Target, the CSON007780 protein from Culicoides: MKHFNQIIFLAILIVFETHQINAKIILEDVKTETNNEYCEVKNDIKHADGKISIAVDTNLKVDLDEHTYISALLSNKFGDKYEPLIRLEPIAFCKYINVEKKPAILRLALMMLKSFGEVPEQCPIKKGKYYVKDIELDDSLMIPMMPSGSFHLEFLVQKKEGNEMKLISKTDIKASIDQPE
Starting binder, a 73-residue minibinder: MKGFLKEFQKKHAKLILETLLQIVHTPNDDPKAILKFNATKEEKIALFKDYAQYALEEGFITQEEYDEFLSQV

Here is the predicted structure of the unmutated complex.
């Protein structure tokens, strides 16, 4: 049930065009940290024969409601440090899911999600078991606009309780893009 | 999922351009912006123009659509 993580990553990649052909994306690492009060996540990610195959099994222990916030940070590596490139400030997901006139970036993210399958269209997202199998990404994808380099996407889901933001899940994706000259 | 990005662009290039244009018109210090792109306005415009030209060359948008988008920067 980590469609948001995948979609945010893919949507950001579309923003950067290069004139190079035969660009290669290498998915180097995917890690998910969870607060076990709220959910448990198991990822199975395989990179073989030019394909990335992803399976995600989620046990959501609470409903995701109007107190659920998502945020994202894409960073690019310069030297030994990752520098922020694109940041999605924390948004109350359920506030936006029912609004007809969404900002362009959210409409784009929704279209990307719909390309992979069913999209949650109402809140709350009910507790329960969710799984996604057989997401295959071809690692020979052309990534226009994306410079060569190392990238880190941090995707964060939090619950607001009083004055606190408590972790639900945090997904860290590290990837590199090798654009031939 | 072969060619996903290219097939997606065939269907949604105008939405991608709308998003890039919104990024161009969002100042880096706008406290109300939900999306913040760490680039100068010139870099945002260059990205927008590069994508618009690419989309035109691939046939994802028409010349009239290209001209309309470019008129907004």
């Amino acid at each position: 049930m980590k469609h948001f993580n995948q979609i945010i990553f893919l949507a950001i990649l579309i923003v950067f065009e290069t004139h190079q052909i035969n660009a290669k994306i290498i998915l180097e690492d995917v890690k998910t940290e969870t607060n076990n009060e709220y959910c448990e996540v198991k990822n199975d990610i395989k990179h073989a024969d030019g394909k990335i195959s992803i399976a995600v099994d989620t046990n959501l222990k609470v409903d995701l409601d109007e107190h659920t916030y998502i945020s994202a940070l894409l960073s690019n590596k310069f030297g030994d440090k990752y520098e922020p490139l694109i940041r999605l400030e924390p948004i109350a997901f359920c506030k936006y899911i029912n609004v007809e006139k969404k900002p362009a970036i959210l409409r784009l993210a929704l279209m990307m999600l719909k390309s992979f399958g069913e999209v949650p269209e109402q809140c709350p997202i009910k507790k329960g078991k969710y799984y996604v199998k057989d997401i295959e990404l071809d690692d020979s994808l052309m990534i226009p606009m994306m410079p060569s380099g190392s990238f880190h996407l941090e995707f964060l889901v939090q619950k607001k309780e009083g004055n606190e933001m408590k972790l639900i899940s945090k997904t860290d994706i590290k990837a590199s893009i090798d654009q031939p000259e | 999922m072969k060619g996903f990005l290219k097939e997606f662009q065939k269907k949604h290039a105008k939405l991608i351009l709308e998003t890039l244009l919104q990024i161009v018109h969002t100042p880096n210090d706008d406290p109300k912006a939900i999306l913040k792109f760490n680039a100068t306005k010139e870099e945002k415009i260059a990205l927008f123009k590069d994508y618009a030209q690419y989309a035109l060359e691939e046939g994802f948008i028409t010349q009239e659509e290209y001209d309309e988008f470019l008129s907004q920067v």

The site on the target is mostly greasy. One helix offers Ala104, Ile105, Leu108, Met111, Met112 and Phe116, with Arg107 as a charged exception. Beside it run a strand, Pro84 to Leu88, and loops holding Glu89, Ile91, Leu141, Pro144 and Met145. The binder lays its first helix along the target's helix, pairs a short strand (Ile34 to Asn38) with the target's strand through backbone hydrogen bonds, and brings its second helix near Met145. Every structure and every outcome below is computed, by modelling the complex and judging its interface; nothing has been measured.

## Variant 1: position 19

**Problem.** The edit is Thr19→Val, in the binder's first helix. Thr19 lies against the target's Ile105 and Leu108. What does swapping its hydroxyl for a methyl group do?

**Solution.** The edited design is predicted to bind more tightly, and Val19 is carried forward. Val19 keeps both contacts and adds Ala104. Elsewhere, Lys36 gains a salt bridge with the target's Glu89, while Gln22 loses its hydrogen bond to the backbone of Ala104. The likely reason is that a nonpolar side chain suits these nonpolar neighbors better.

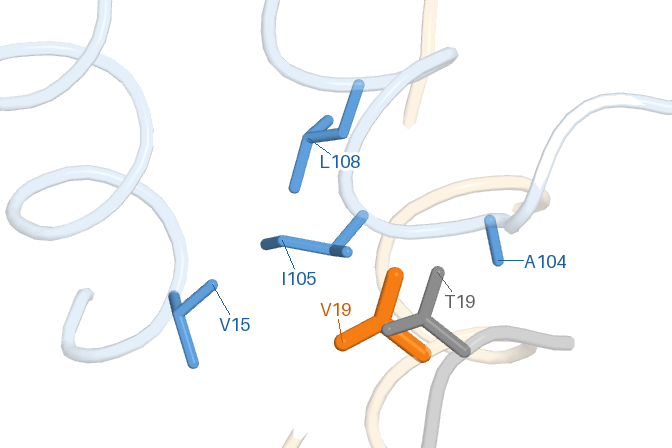
Thr19→Val, with the old side chain in gray, the new one in orange and the target's Val15, Ala104, Ile105 and Leu108 in blue. The close-ups each come from a single predicted structure, whose polar contacts are dashed; a bond that most other predictions lack is treated as absent in the text.

## Variant 2: positions 15, 37 and 43

**Problem.** Three edits arrive together: Leu15→Asn, Phe37→Leu and Glu43→Gln. Leu15, in the first helix, touches the target's Ala104, Arg107 and Leu108. Phe37, in the strand, covers Leu85 and Ile86. Glu43, in the second helix, has no steady contact. Does the set help?

**Solution.** The modelled interface deteriorates badly, so the running best is unchanged. Asn15 gives up all three of its predecessor's contacts and meets Met111 instead, while Leu37 holds on to Leu85 and Ile86. A polar side chain in a greasy spot is a plausible cause, but the three edits are not separated.

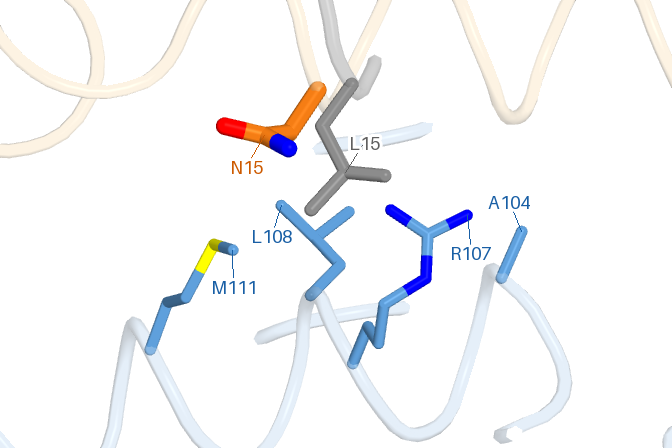
Leu15→Asn, with the target's Ala104, Arg107, Leu108 and Met111.

## Variant 3: positions 3, 9 and 19

**Problem.** Now Gly3→His, Gln9→Tyr and Val19→Trp are made on the running best. Gly3, in the opening loop, makes a hydrogen bond from its own backbone to the target's Asp138. Gln9 touches nothing steadily. Val19 sits against Ala104, Ile105 and Leu108. Can the site accept this much added bulk?

**Solution.** By the model, this design is much less likely to bind, and it is dropped. The prediction no longer places the binder reliably, so new contacts cannot be read. Tryptophan is far larger than valine and may not fit at position 19, though any of the three edits could share the blame.

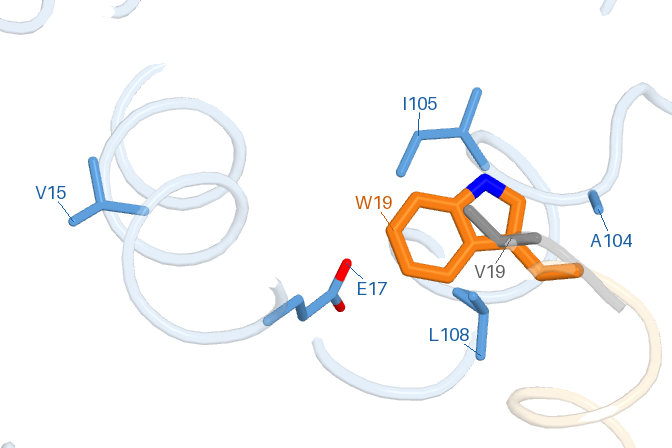
Val19→Trp, with the target's Val15, Glu17, Ala104, Ile105 and Leu108.

## Variant 4: position 47

**Problem.** A single edit, Leu47→Val, trims a side chain in the second helix. Leu47 rests on the target's Met145. Does the shorter residue still serve?

**Solution.** Predicted binding is weaker, and Leu47 stays. Val47 has no steady contact with the target, the binder shifts in its pose, and the salt bridge between Lys36 and Glu89 disappears. Valine is probably too short to keep hold of Met145.

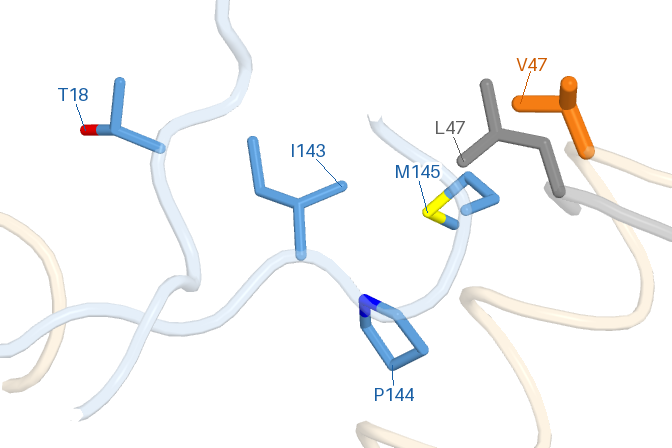
Leu47→Val, with the target's Thr18, Ile143, Pro144 and Met145.

## Variant 5: positions 22, 32 and 47

**Problem.** Leu47→Val returns, joined by Gln22→Asp and Lys32→Asp. Gln22, late in the first helix, makes only slight contact with Ala104; Lys32, in the loop that follows, has no steady contact. Leu47 again touches Met145. Do the companions change the verdict?

**Solution.** They do: the combination is computed to be favorable, and all three edits are carried forward. Val47 again loses Met145, Asp22 grazes Ala104 much as Gln22 did, and Asp32 touches nothing steadily. Since Leu47→Val alone is unfavorable, the gain presumably comes from one or both aspartates, but the contacts do not show how.

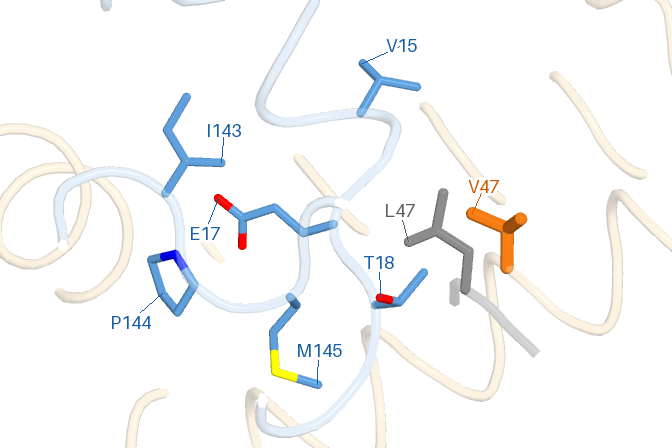
Leu47→Val, made alongside Gln22→Asp and Lys32→Asp, with the target's Val15, Glu17, Thr18, Ile143, Pro144 and Met145.

## Variant 6: position 2

**Problem.** The edit is Lys2→His, near the start of the chain. Lys2 lies in a loop and only grazes the target's Asp138. Does its identity matter?

**Solution.** Hardly at all: predicted binding is about level with the running best, which is kept. His2 now brushes Ser140 instead, the pose moves, and Ile34 picks up Leu88. A side chain with so little contact probably has little to lose.

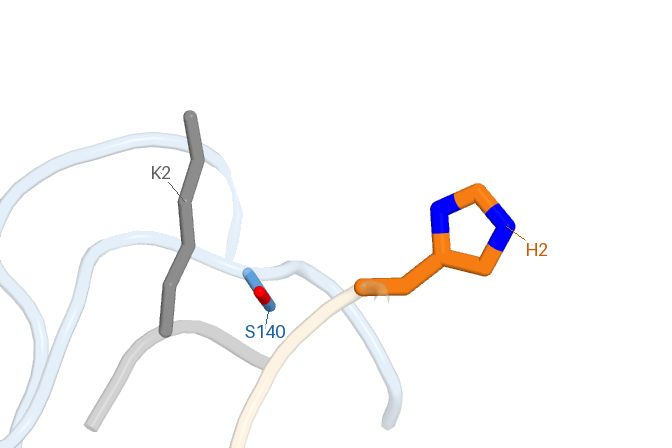
Lys2→His, with the old binder laid onto the new pose and the target's Ser140 shown.

## Variant 7: position 8

**Problem.** Phe8→Met replaces an aromatic ring in the first helix with a flexible chain. Phe8 covers the target's Leu108, Met111 and Met112. Is one greasy residue as good as another?

**Solution.** Not here: the design is predicted to bind more weakly and is set aside. Met8 keeps only Met112, the pose shifts, and neighboring Phe4 loses its own contact with Met112. The broad ring of phenylalanine probably covers this patch better.

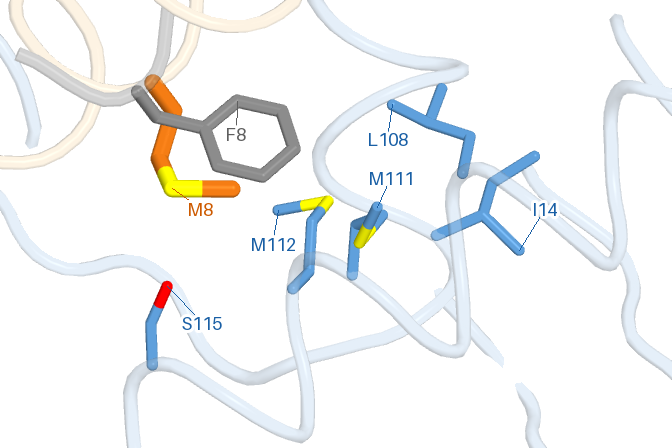
Phe8→Met, with the target's Ile14, Leu108, Met111, Met112 and Ser115.

## Variant 8: positions 4 and 34

**Problem.** Two edits, Phe4→Leu and Ile34→Leu, keep the chemistry greasy but change its shape. Phe4, in the first helix, touches Met112, Ser115 and Phe116. Ile34, at the edge of the strand, reaches Ile91, Pro103, Ile105 and Leu106, and its backbone pairs with that of Glu89. Is that change tolerated?

**Solution.** The modelled interface is much poorer, so neither edit is kept. Leu4 retains only Phe116. Leu34 keeps the backbone pairing, Ile91 and Pro103, but loses Ile105 and Leu106. New contacts from Met1 and Leu35 evidently do not compensate. Loss of the ring at position 4 may weigh heavily, though the pair is not separated.

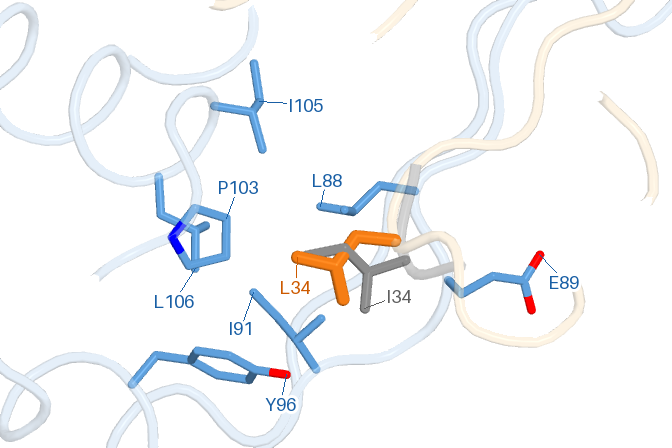
Ile34→Leu, with the target's Leu88, Glu89, Ile91, Tyr96, Pro103, Ile105 and Leu106.

## Variant 9: positions 2 and 37

**Problem.** Lys2→His comes back, this time with Phe37→Ala. Lys2 still only grazes Asp138, while Phe37 covers Leu85 and Ile86 from the strand. What happens when that large ring is cut down to a methyl group?

**Solution.** The design is more likely to bind, by the model, and both edits join the running best. This is a surprise from the contacts alone: Ala37 only grazes Leu85 and Ile86, and His2 touches nothing steadily. Because Lys2→His alone changes little, Phe37→Ala probably supplies most of the gain, but the contacts do not explain why.

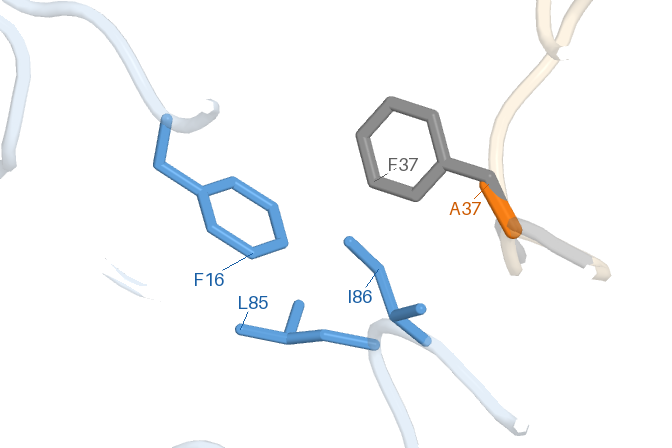
Phe37→Ala, with the target's Phe16, Leu85 and Ile86.

## Variant 10: positions 20, 22 and 50

**Problem.** The edits are Leu20→Ile, Asp22→Ala and Asp50→Tyr. Leu20 has no steady contact, Asp22 grazes Ala104, and Asp50, in the second helix, grazes Met145. Does a new aromatic beside Met145 pay off?

**Solution.** The set is computed to be unfavorable, and the running best stands. Tyr50 does settle against Met145, but Ala22 loses its slight contact and the pose shifts. Removing the charge at position 22 may contribute; the variant cannot say which edit is responsible.

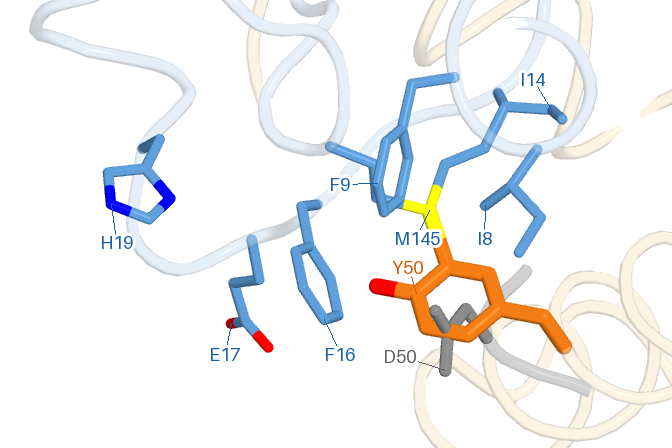
Asp50→Tyr, with the target's Ile8, Phe9, Ile14, Phe16, Glu17, His19 and Met145.

## Variant 11: position 12

**Problem.** His12→Trp puts the largest natural side chain in the middle of the first helix. His12 touches Met111. Will a bigger surface grip better?

**Solution.** Predicted binding is far weaker, and His12 remains. Trp12 reaches Leu108, Met112 and Leu141, more than histidine did, yet the pose shifts: Phe4 loses Ser115 and Phe116, and Phe8 loses Leu108. The bulk probably pushes the helix out of a good arrangement.

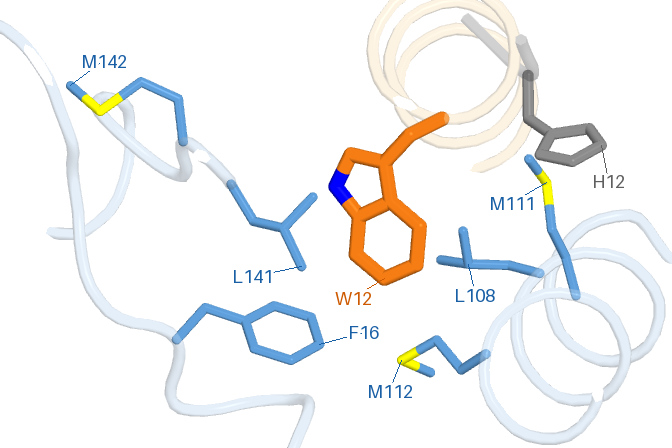
His12→Trp, with the target's Phe16, Leu108, Met111, Met112, Leu141 and Met142.

## Variant 12: positions 18 and 51

**Problem.** Glu18→Phe and Tyr51→Lys are tried together. Glu18, in the first helix, forms a salt bridge with Arg107; Tyr51, in the second, lies on Met145. Can the site do without both?

**Solution.** The design is much less likely to bind, by the model, and is not adopted. Phe18 finds no steady contact. Lys51 hydrogen-bonds to His19 and to the backbone of Glu17 and Thr18, in a shifted pose. Phenylalanine has no charge to offer Arg107, a likely part of the loss, though the edits are not isolated.

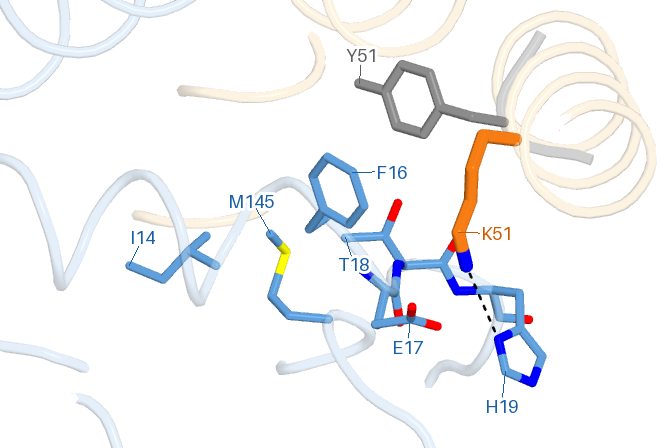
Tyr51→Lys, with the target's Ile14, Phe16, Glu17, Thr18, His19 and Met145.

## Variant 13: positions 16 and 19

**Problem.** Ile16→Ala and Val19→Glu both alter the greasy face of the first helix. Ile16 touches Leu108; Val19 touches Ala104, Ile105 and Leu108. What do less bulk and a new charge do?

**Solution.** The modelled interface deteriorates severely, and both edits are rejected. The binder is no longer placed with any certainty, so its contacts tell us nothing. A charged side chain among nonpolar neighbors is a probable culprit, with the lost bulk at position 16 a possible partner.

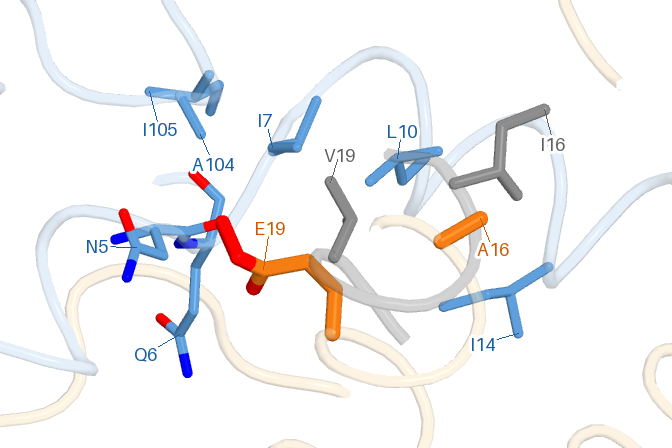
Val19→Glu and Ile16→Ala, with the target's Asn5, Gln6, Ile7, Leu10, Ile14, Ala104 and Ile105.

## Variant 14: positions 34 and 46

**Problem.** Ile34→Gly strips a side chain, and Ala46→Met adds one in the second helix. Ile34 touches Leu88, Ile91 and Pro103 and pairs its backbone with that of Glu89; Ala46 has no steady contact. Is the backbone pairing enough at position 34?

**Solution.** Predicted binding is weaker, so the running best is retained. Gly34 keeps the backbone pairing but none of the side-chain contacts, and Met46 meets the target's Phe4 as the pose shifts. The missing greasy side chain probably hurts, though Met46 may play a part.

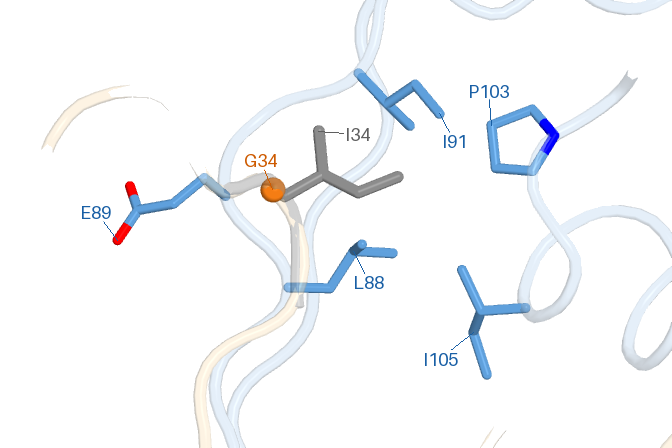
Ile34→Gly, with the target's Leu88, Glu89, Ile91, Pro103 and Ile105.

## Variant 15: position 38

**Problem.** Asn38→Gln lengthens a polar side chain at the end of the strand. Asn38 hydrogen-bonds to the backbone of Pro84, and it both touches Leu85 and pairs with it backbone to backbone. Does the extra length matter?

**Solution.** The model sees essentially no difference, and Asn38 is kept. Gln38 loses the bond to Pro84 but holds Leu85 in both ways, while Leu35 gains Leu88. The surviving backbone pairing may be why so little changes.

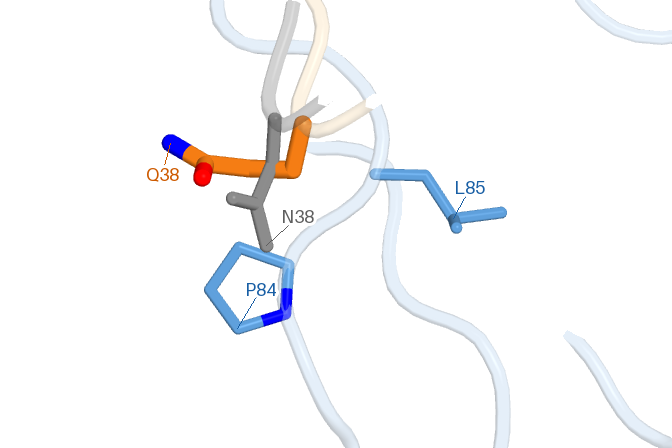
Asn38→Gln, with the target's Pro84 and Leu85.

## What this target wants

The best design overall is the one from variant 9, predicted to bind far more tightly than the start. It carries His2, Val19, Asp22, Asp32, Ala37 and Val47.

Final binder: MHGFLKEFQKKHAKLILEVLLDIVHTPNDDPDAILKANATKEEKIAVFKDYAQYALEEGFITQEEYDEFLSQV

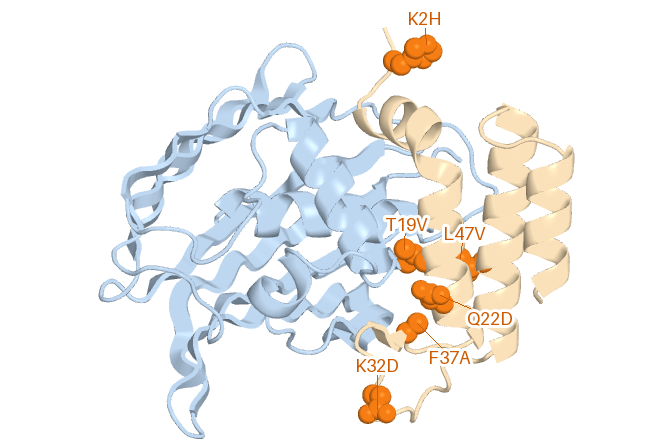
The whole final complex, with the target in pale blue, the binder in pale orange and the side chains that differ from the start as orange spheres.

The predictions favor a first helix with a greasy face. Position 19 wants a compact nonpolar residue: valine beats threonine on its own, while tryptophan and glutamate appear only in losing combinations. Position 8 wants phenylalanine rather than methionine, and position 4 probably wants its ring too. Leucine at 15 and isoleucine at 16 look worth keeping, though their replacements were never tested alone. Glu18 suits Arg107, with the same caution.

In the strand, backbone pairing with the target's Leu85, Arg87 and Glu89 runs through the design. Isoleucine at 34 seems to add needed side-chain contact, since leucine and glycine both sit in losing sets. Position 38 accepts asparagine or glutamine. Position 37 apparently does well with alanine, for reasons the contacts leave open.

Around Met145, Tyr51 is a sensible residue to keep. Val47 is unfavorable alone yet acceptable beside Asp22 and Asp32, which together seem to help.

What to avoid is bulk at position 12, and probably charge or great bulk at 19. Tryptophan at 12 also teaches a wider point: new contacts are no gain, by these predictions, if they disturb the rest of the helix.